The target is a jacalin-type lectin domain-containing protein from the fern Ceratopteris richardii, and the sequence used here may be only one domain of it. Jacalin-type lectins are known for binding carbohydrates.

Target sequence: MAPVLAPLQIIGGNGGGRSEVRGWEKGQRIRKIQVFVGGWQIKAIRLWLTGDGDFQEFGSPQGCPSREFTFDDNERVTSMSLWGNGAGTRAGAIKFRTSADREFDYGMTDWGRKREYRIDVGSGIMVGAVYDSGLDIDAQGYWFLSSSVVNTHFSSLRYGHFRGNPVIETLDSYRQTNRSSAPISWTFSGEKEVTMSKKWTSSKEHFFKANAIIKAGVPFFNVKASLEWHTRETSSDERVSEERRKLSWSNGGQLSPGQSISLEAITRKGTLHLPYTGIVTIHLANGAKFTYQETGTFTGIRYSSVEIRNTK

The binding site is mostly made of loops. Two tryptophans, Trp40 and Trp111, offer broad aromatic surfaces. Between them lies a small-residue stretch with Gly86 and Ala87, followed by Thr89 and Arg90. Charge is mixed: Lys43, Arg90 and Lys114 are positive, while Asp136 and Asp138 are negative.

The binder is a 64-residue minibinder built from short helices joined by loops.

Starting binder sequence: MDLEKLEKILAKYMDDIDDEDMLKKFKNMAEKGEYEKLISVAAEIAPHGRREEIAKELRELLGQ

Folding the sequences together gives this model.
Amino acid sequence: MAPVLAPLQIIGGNGGGRSEVRGWEKGQRIRKIQVFVGGWQIKAIRLWLTGDGDFQEFGSPQGCPSREFTFDDNERVTSMSLWGNGAGTRAGAIKFRTSADREFDYGMTDWGRKREYRIDVGSGIMVGAVYDSGLDIDAQGYWFLSSSVVNTHFSSLRYGHFRGNPVIETLDSYRQTNRSSAPISWTFSGEKEVTMSKKWTSSKEHFFKANAIIKAGVPFFNVKASLEWHTRETSSDERVSEERRKLSWSNGGQLSPGQSISLEAITRKGTLHLPYTGIVTIHLANGAKFTYQETGTFTGIRYSSVEIRNTK
Amino acid sequence: MDLEKLEKILAKYMDDIDDEDMLKKFKNMAEKGEYEKLISVAAEIAPHGRREEIAKELRELLGQ
């Protein structure tokens, strides 16, 4: 069975309390890192994960100089090295390069680095970290996905309840009065384009985006006097899809002398809002896979066929 | 001041202290009489449960 993660190496000393940041289990990666140093060791680290506004902090940063690095969405780590502090008790430095030909290199300032530990960065997607820390960073390690992402999809979707009514929209109107002494023919026809849509909007930002919904159940509904819906298994390969629909009508008849007619062409617009909970599956090039839960709202917009009605 | 004893004390608490750059920095602090700085740095980098222990041994060596 192929591994999801590249092998973990933890570099530094044996002290401190263990903390784990497991971003891949929440559909996140490390998007930003800030490293605080002293003369002799790394003093603190702050990490920002996908979709989180606040950082997670380890160690004690007060009064310490720092440097930070923010990854672009498509930017991957191409190499990483870690150092201990040289005394076997703490983390000392970190260096990495990226696919955008950028470098981050920061560490203790008052003595040199000794043994370089080169890290297997896998695909270069950094999805977690392990720290042993207290007042300082005693040891550090980073989790990378073992290989590149090749497929994402919802593997399970469940929908909540929604009740609502369609809204009537007037497409056109027609009025005629026969002021002559003979019957006249009338015709009321036309067409309008409308846009139907489906959209799954996640309640939280995730780094990994589902590209297709396979065997997940897509809400389907027709617009009538009320909204009635059900799920059906279908292929929807986008989180947002739009479909143009031409609504058309044609009606006609005769007006006797002195008669009037007044008509409207109407449609019913249905908007469906469903909360959902789903499981997203991420497939890696090496055959490994992992999952995380996503919640959000499905929004569907559809139209009824045209109805012609009399207006008095 | 006995630099061999200093080196032995540091090595008791720090696995990789045989790094010449580190040892040179500690020995230089001792030669300059910067005893409080030396003790503070050594305690700062020592294992968490042994900071007071190394500080005590260094104070005894340095006459502090």

In the starting model, binder Met14, Asp15 and Asp16 lie along target Ala87, and binder Met22, Lys25 and Phe26 meet target Trp111. Binder Val41 and Ile45 cover target Trp40, while binder Glu44, His48 and Arg51 face the charged residues. Every structure and every outcome below is a model's opinion of the interface; nothing here was measured in a laboratory.

The first round makes p.Asp15Lys/p.Gly49Asp, and predicted affinity is higher. Binder Asp15 sits in a loop, where its backbone hydrogen-bonds with the backbone of target Ala87; Lys15 keeps only a slight contact with that residue. Binder position 49, also in a loop, has no steady target contact before or after. The visible contacts therefore don't explain the gain, and the two mutations can't be separated. Both are carried forward in the new template.

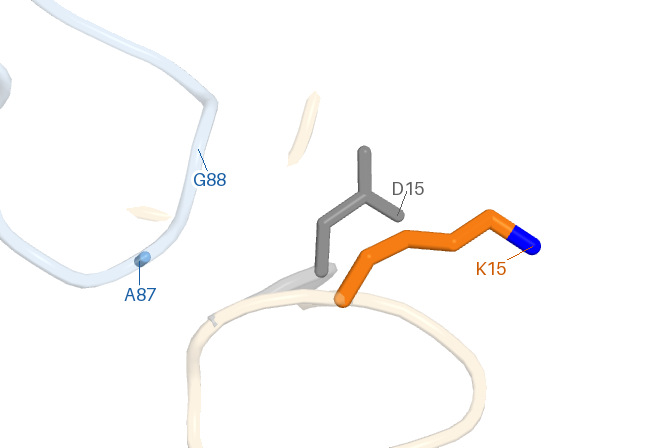
Binder mutation p.Asp15Lys, with the old side chain in gray, the new one in orange, and target Ala87 and Gly88 in blue. Throughout, dashed lines are the polar contacts of just the one model drawn; the description keeps to bonds found in a majority of the models.

Next comes p.Asp16Gly/p.Leu23Val/p.Lys25Pro, which leaves predicted affinity about the same. Binder Asp16 rests on target Ala87 and Gly88, and its side chain hydrogen-bonds to the Gly88 backbone; Gly16 has no side chain to do either and keeps only light contact with Gly86 and Ala87. Position 23 has no steady target contact in either form. In helix 2, Lys25 lies on target Trp111, whereas Pro25 moves to target Trp40. Elsewhere, binder Lys15 regains its backbone hydrogen bond with Ala87, but Glu44 loses one to Gln41. Gains and losses may simply offset each other. The template stays as it was.

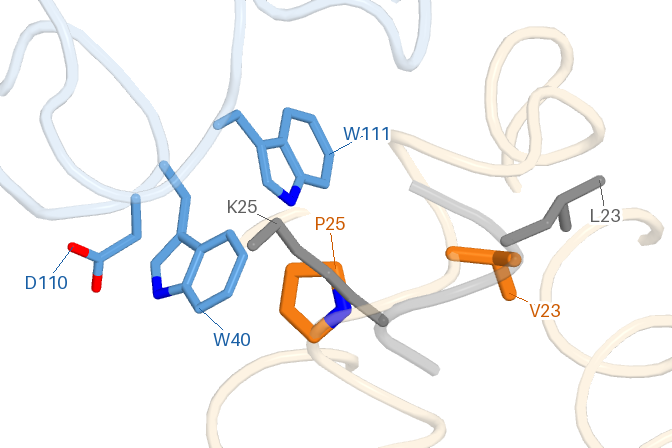
Binder mutations p.Lys25Pro and p.Leu23Val, with target Trp40, Asp110 and Trp111.

With p.Asp16Asn/p.Lys25Asn, predicted affinity decreases. Asn16 still touches target Ala87 but loses the side-chain hydrogen bond to the Gly88 backbone. Asn25 stays against target Trp111 and adds a side-chain hydrogen bond to the backbone of Asp110. The lost bond at 16 is a tempting culprit, yet Gly16 lost it too in the previous round without a drop, so the contacts leave this result unexplained. The template is unchanged.

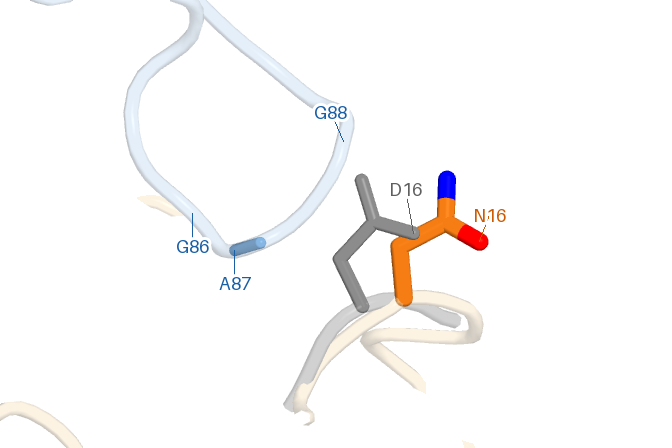
Binder mutation p.Asp16Asn, with target Gly86, Ala87 and Gly88.

The following round tests p.Phe26Met/p.Glu44Gly/p.Pro47Met; predicted affinity is much lower. In the template, Phe26 lies against target Trp111 and Pro47 against target Thr89. Glu44, in helix 3, does more: it touches Trp40, forms a salt bridge with Lys43, and its backbone hydrogen-bonds to Gln41 and Arg90. The model can't place the variant reliably, so its new contacts can't be read. Glycine has no charge to offer Lys43, which probably contributes, though three changes came together. The template is kept.

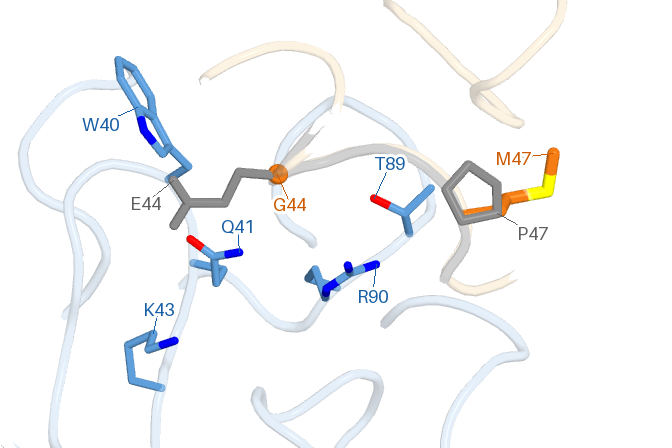
Binder mutations p.Glu44Gly and p.Pro47Met, with target Trp40, Gln41, Lys43, Thr89 and Arg90.

Now p.Asp16Glu/p.Phe26Tyr/p.Arg51Gln: predicted affinity falls steeply. Glu16 keeps the negative charge of Asp16 on a longer side chain, and Tyr26 stays aromatic but gains a polar group. Arg51, in helix 4, forms a salt bridge with target Asp136 despite sitting close to the like-charged Arg90. Gln51 is neutral and can't form that bridge, a likely cost. Again the variant has no trustworthy placement, so the blame can't be divided, and the template stands.

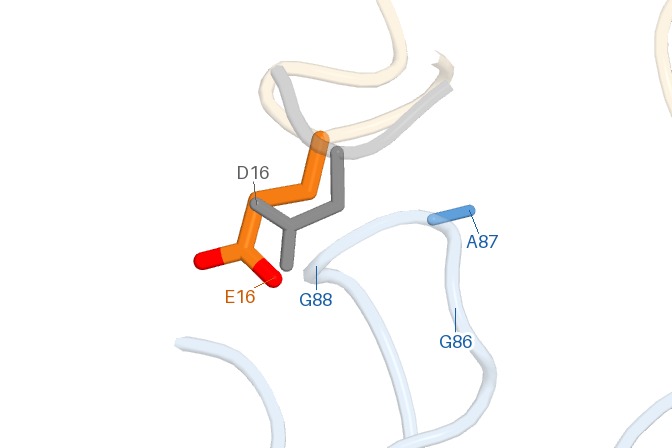
Binder mutation p.Asp16Glu, with target Gly86, Ala87 and Gly88.

In p.Met14Leu/p.Val41Ile/p.His48Lys, predicted affinity is lower. Met14 rests on target Ala87, while Leu14 has only light contact with Ala87 and Thr89. Ile41 covers target Trp40 just as Val41 does. His48 touches target Gly15, Arg90 and Asp138 and hydrogen-bonds to the last two; Lys48 keeps contact with Arg90 and forms a salt bridge with Asp138. The weaker contact at 14 fits the drop, but no mutation is isolated. The template remains in place.

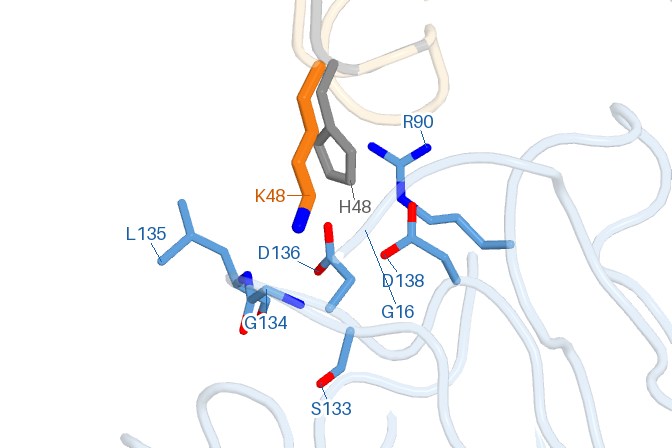
Binder mutation p.His48Lys, with target Gly16, Arg90, Ser133, Gly134, Leu135, Asp136 and Asp138.

The round with p.Met14Phe/p.Lys25Glu/p.Ile45Asn brings much lower predicted affinity. Ile45 sits in helix 3 against both target tryptophans, Trp40 and Trp111, and its backbone hydrogen-bonds to Thr89. Met14 lies on target Ala87 and Lys25 on Trp111. No dependable pose exists for the variant. Polar asparagine is probably a poor substitute for greasy isoleucine between two aromatic residues, although the other two changes may share the blame. The template carries on unaltered.

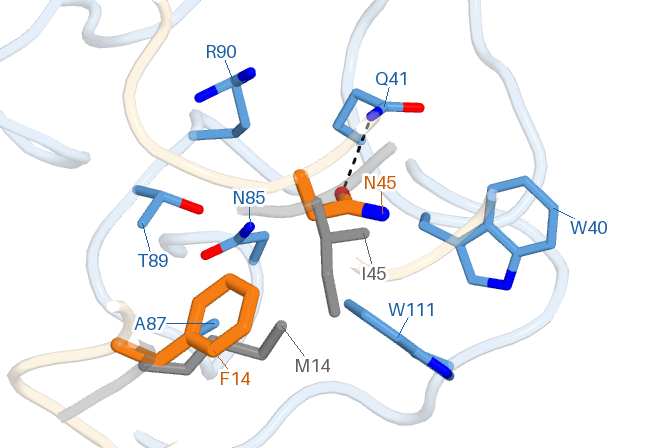
Binder mutations p.Ile45Asn and p.Met14Phe, with target Trp40, Gln41, Asn85, Ala87, Thr89, Arg90 and Trp111.

For p.Val41Ile/p.Glu44His, predicted affinity is again lower. Ile41 holds the same contact with target Trp40 as Val41. Position 44 changes much more: His44 keeps its backbone hydrogen bond to Arg90 but loses the one to Gln41, the contact with Trp40 and the salt bridge with Lys43. Losing the negative charge that faces Lys43 is the likelier reason, though Ile41 isn't cleared. The template does not change.

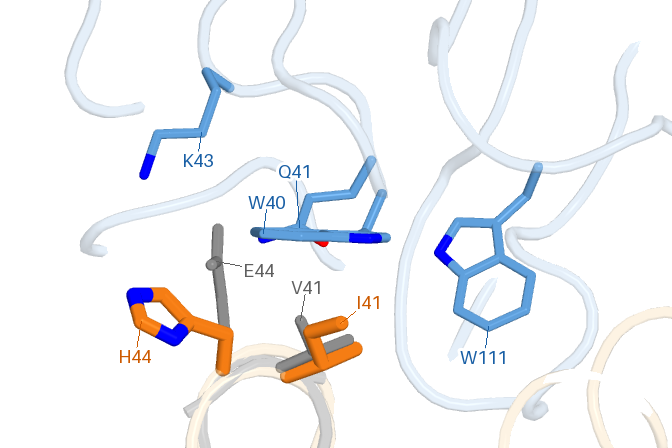
Binder mutations p.Glu44His and p.Val41Ile, with target Trp40, Gln41, Lys43 and Trp111.

The mutations p.Ile17Glu/p.His48Lys/p.Gly63Lys leave predicted affinity essentially level. Ile17, in a loop, has slight contact with target Gly86; Glu17 rests on Gly86 and Gly88 and shares a backbone hydrogen bond with Gly86. Lys48 this time has only light contact with Arg90, Gly134 and Leu135, and position 63 meets nothing steadily. New contacts from binder Lys15 and Asp18 may offset what His48 gives up. The result also suggests that Lys48 can be tolerated, at least in this company. The template stays.

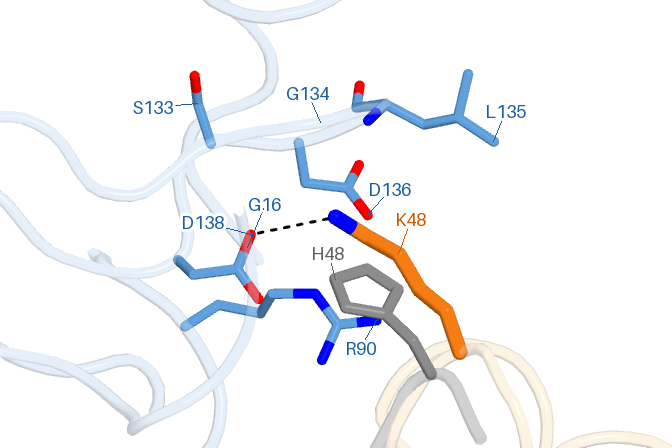
Binder mutation p.His48Lys, with target Gly16, Arg90, Ser133, Gly134, Leu135, Asp136 and Asp138.

Then p.Asp21Val/p.Glu44Thr: predicted affinity is much lower. Asp21, in helix 2, has only a slight contact with target Gly112, while Glu44 has its salt bridge with Lys43 along with its other contacts. The variant can't be positioned with confidence. Threonine is uncharged and can't pair with Lys43, which agrees with the earlier results at 44, but Val21 also removes a negative charge. The template is retained.

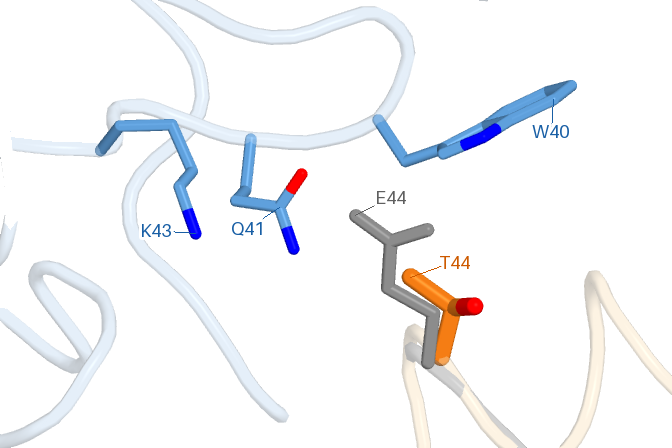
Binder mutation p.Glu44Thr, with target Trp40, Gln41 and Lys43.

The next combination is p.Ala11Ser/p.Asp16Gly/p.Lys25Pro, and predicted affinity increases strongly. Position 11, in helix 1, has no steady target contact as alanine or serine. Gly16 keeps slight contact with target Gly86, and Pro25 shifts from Trp111 to Trp40. Binder Lys15 regains its backbone hydrogen bond with Ala87, and Met22 reaches Lys114 and gains a backbone hydrogen bond to Trp111. Two contacts disappear: Asp19 with Lys114 and Phe26 with Trp111. Gly16 and Pro25 appeared earlier alongside Val23 with no gain and without that Met22 hydrogen bond, so the new bond may matter. Whether Ser11 helps or Val23 held the pair back is unclear. All three mutations enter the new template.

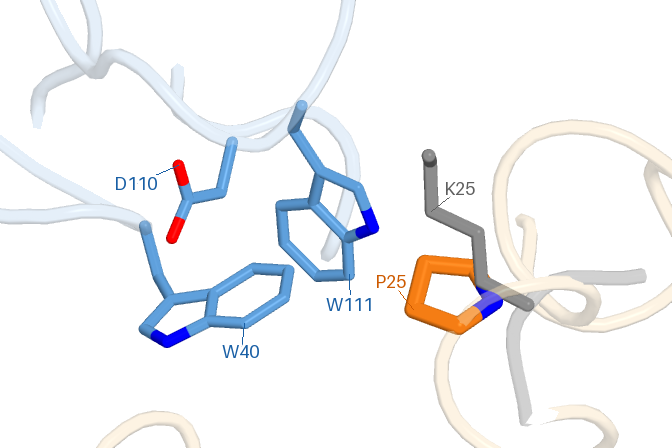
Binder mutation p.Lys25Pro, with target Trp40, Asp110 and Trp111.

On this template, p.Met14Trp/p.Pro47Gln gives much lower predicted affinity. Met14 touches target Ala87, and Pro47 touches target Thr89; both binder residues are in loops. With no reliable pose, the new contacts are unknown. Tryptophan is far bulkier than methionine and may not fit beside Ala87, but polar Gln47 could be at fault as well. The template holds.

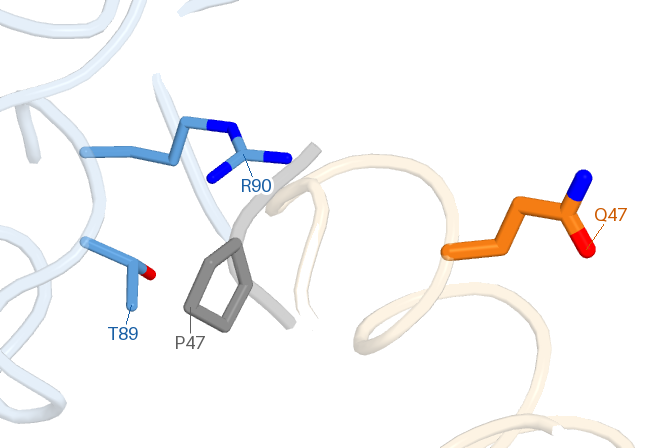
Binder mutation p.Pro47Gln, laid onto the earlier design's pose, with target Thr89 and Arg90.

With p.Glu44Ala/p.Ala46Leu, predicted affinity drops sharply. Glu44 still pairs with target Lys43, even though it now also sits near the like-charged Asp136. Ala46, in the loop after helix 3, uses its backbone to hydrogen-bond to Arg90. The variant's placement is too uncertain to read. Ala44 can't replace the lost charge, a plausible cause, while the bulkier Leu46 remains a second suspect. The template is not replaced.

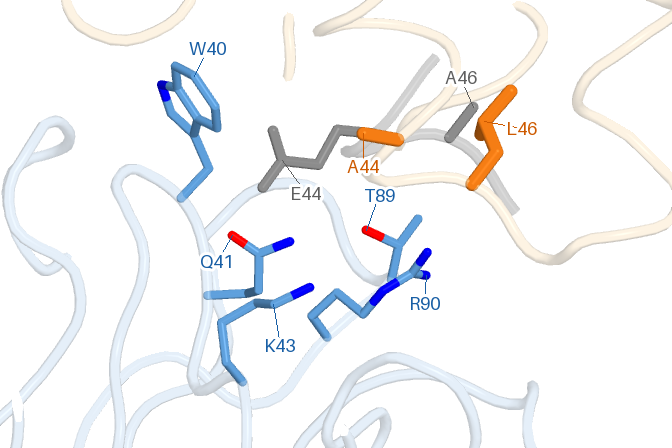
Binder mutations p.Glu44Ala and p.Ala46Leu, with target Trp40, Gln41, Lys43, Thr89 and Arg90.

Another round makes p.Ser40Glu/p.Arg50Lys/p.Leu61Phe, and predicted affinity barely moves. None of these binder positions has a steady target contact before or after, which fits the flat result. One hydrogen bond, from the backbone of Ile45 to target Arg90, disappears without visible penalty. The template continues as it is.

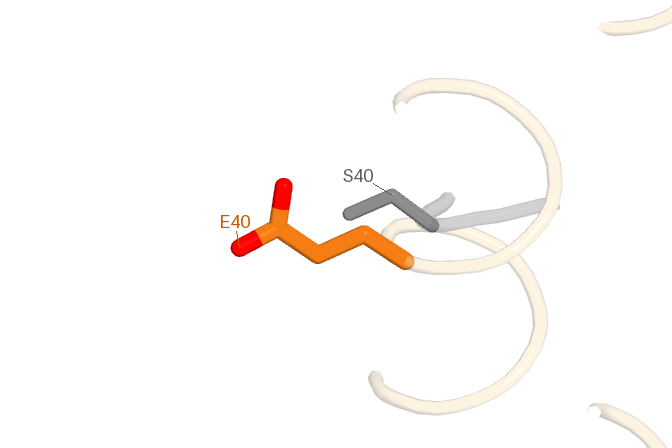
Binder mutation p.Ser40Glu, with no target residue close enough to be drawn.

For p.Lys15Leu/p.Ala46Glu/p.His48Asp, predicted affinity is much lower. Lys15 touches target Ala87 and shares a backbone hydrogen bond with it; Ala46 hydrogen-bonds through its backbone to Arg90; His48 hydrogen-bonds to Asp138. The variant yields no credible pose. Asp48 would put a negative charge near negative Asp138, a likely clash of charge, but all three positions touch the target and any could contribute. The template survives.

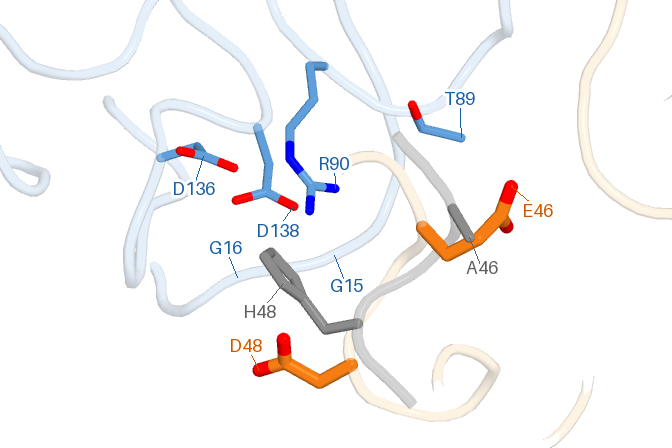
Binder mutations p.His48Asp and p.Ala46Glu, with target Gly15, Gly16, Thr89, Arg90, Asp136 and Asp138.

The round p.Glu44Asp/p.Ile45Tyr/p.Arg51Tyr also lowers predicted affinity by a large margin. Asp44 keeps the negative charge on a shorter side chain, Tyr45 puts a larger, more polar residue between the tryptophans, and Tyr51 loses the positive charge that pairs with target Asp136. That last loss echoes the Gln51 result, but the pose is unreliable and the three effects can't be separated. The template is still the one containing Ser11, Gly16 and Pro25.

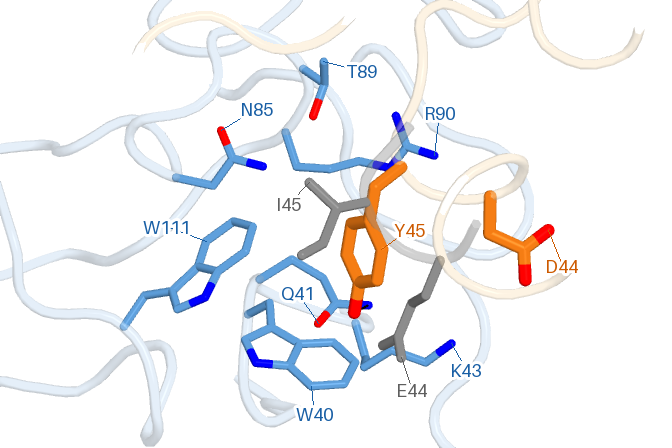
Binder mutations p.Ile45Tyr and p.Glu44Asp, with target Trp40, Gln41, Lys43, Asn85, Thr89, Arg90 and Trp111.

That template is the overall best. It differs from the start by p.Ala11Ser, p.Asp15Lys, p.Asp16Gly, p.Lys25Pro and p.Gly49Asp, and its predicted affinity is much higher.

Final binder sequence: MDLEKLEKILSKYMKGIDDEDMLKPFKNMAEKGEYEKLISVAAEIAPHDRREEIAKELRELLGQ

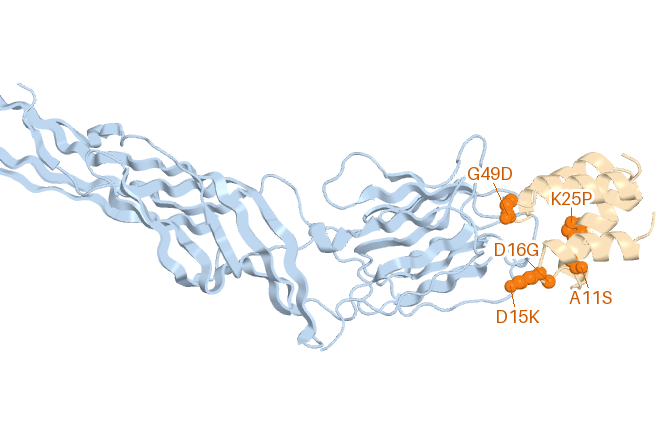
The whole final complex, with the target in pale blue, the binder in pale orange, and the side chains that differ from the start as orange spheres.

What does this target want from a binder? The predictions favor a greasy center: Ile45 between target Trp40 and Trp111, with Val41 and Pro25 on Trp40 and Met22 reaching Trp111. Asparagine or tyrosine at 45 appears only in sharply weakened combinations.

Around that center, charges should match. Glu44 facing target Lys43 has the most consistent support: glycine, histidine, threonine, alanine and even aspartate all coincide with lower predicted affinity, though always alongside other changes. Arg51 facing Asp136 looks similar, since neutral glutamine and tyrosine both accompany large drops. At 48, histidine is the safest choice; lysine gives mixed results, and aspartate near Asp138 is best avoided.

Beside Ala87, methionine at 14 is favored over leucine, phenylalanine or tryptophan, with the same caution about shared blame. Position 16 does well as glycine in the best combination, while asparagine and glutamate coincide with losses. Ala46 and Pro47 are best left alone, as each replacement arrives in a failing set. Positions away from the target, such as 40, 50 and 61, seem free to vary but offer little. Above all, the predictions favor keeping the central contacts and testing promising mutations singly, because most of these effects remain entangled.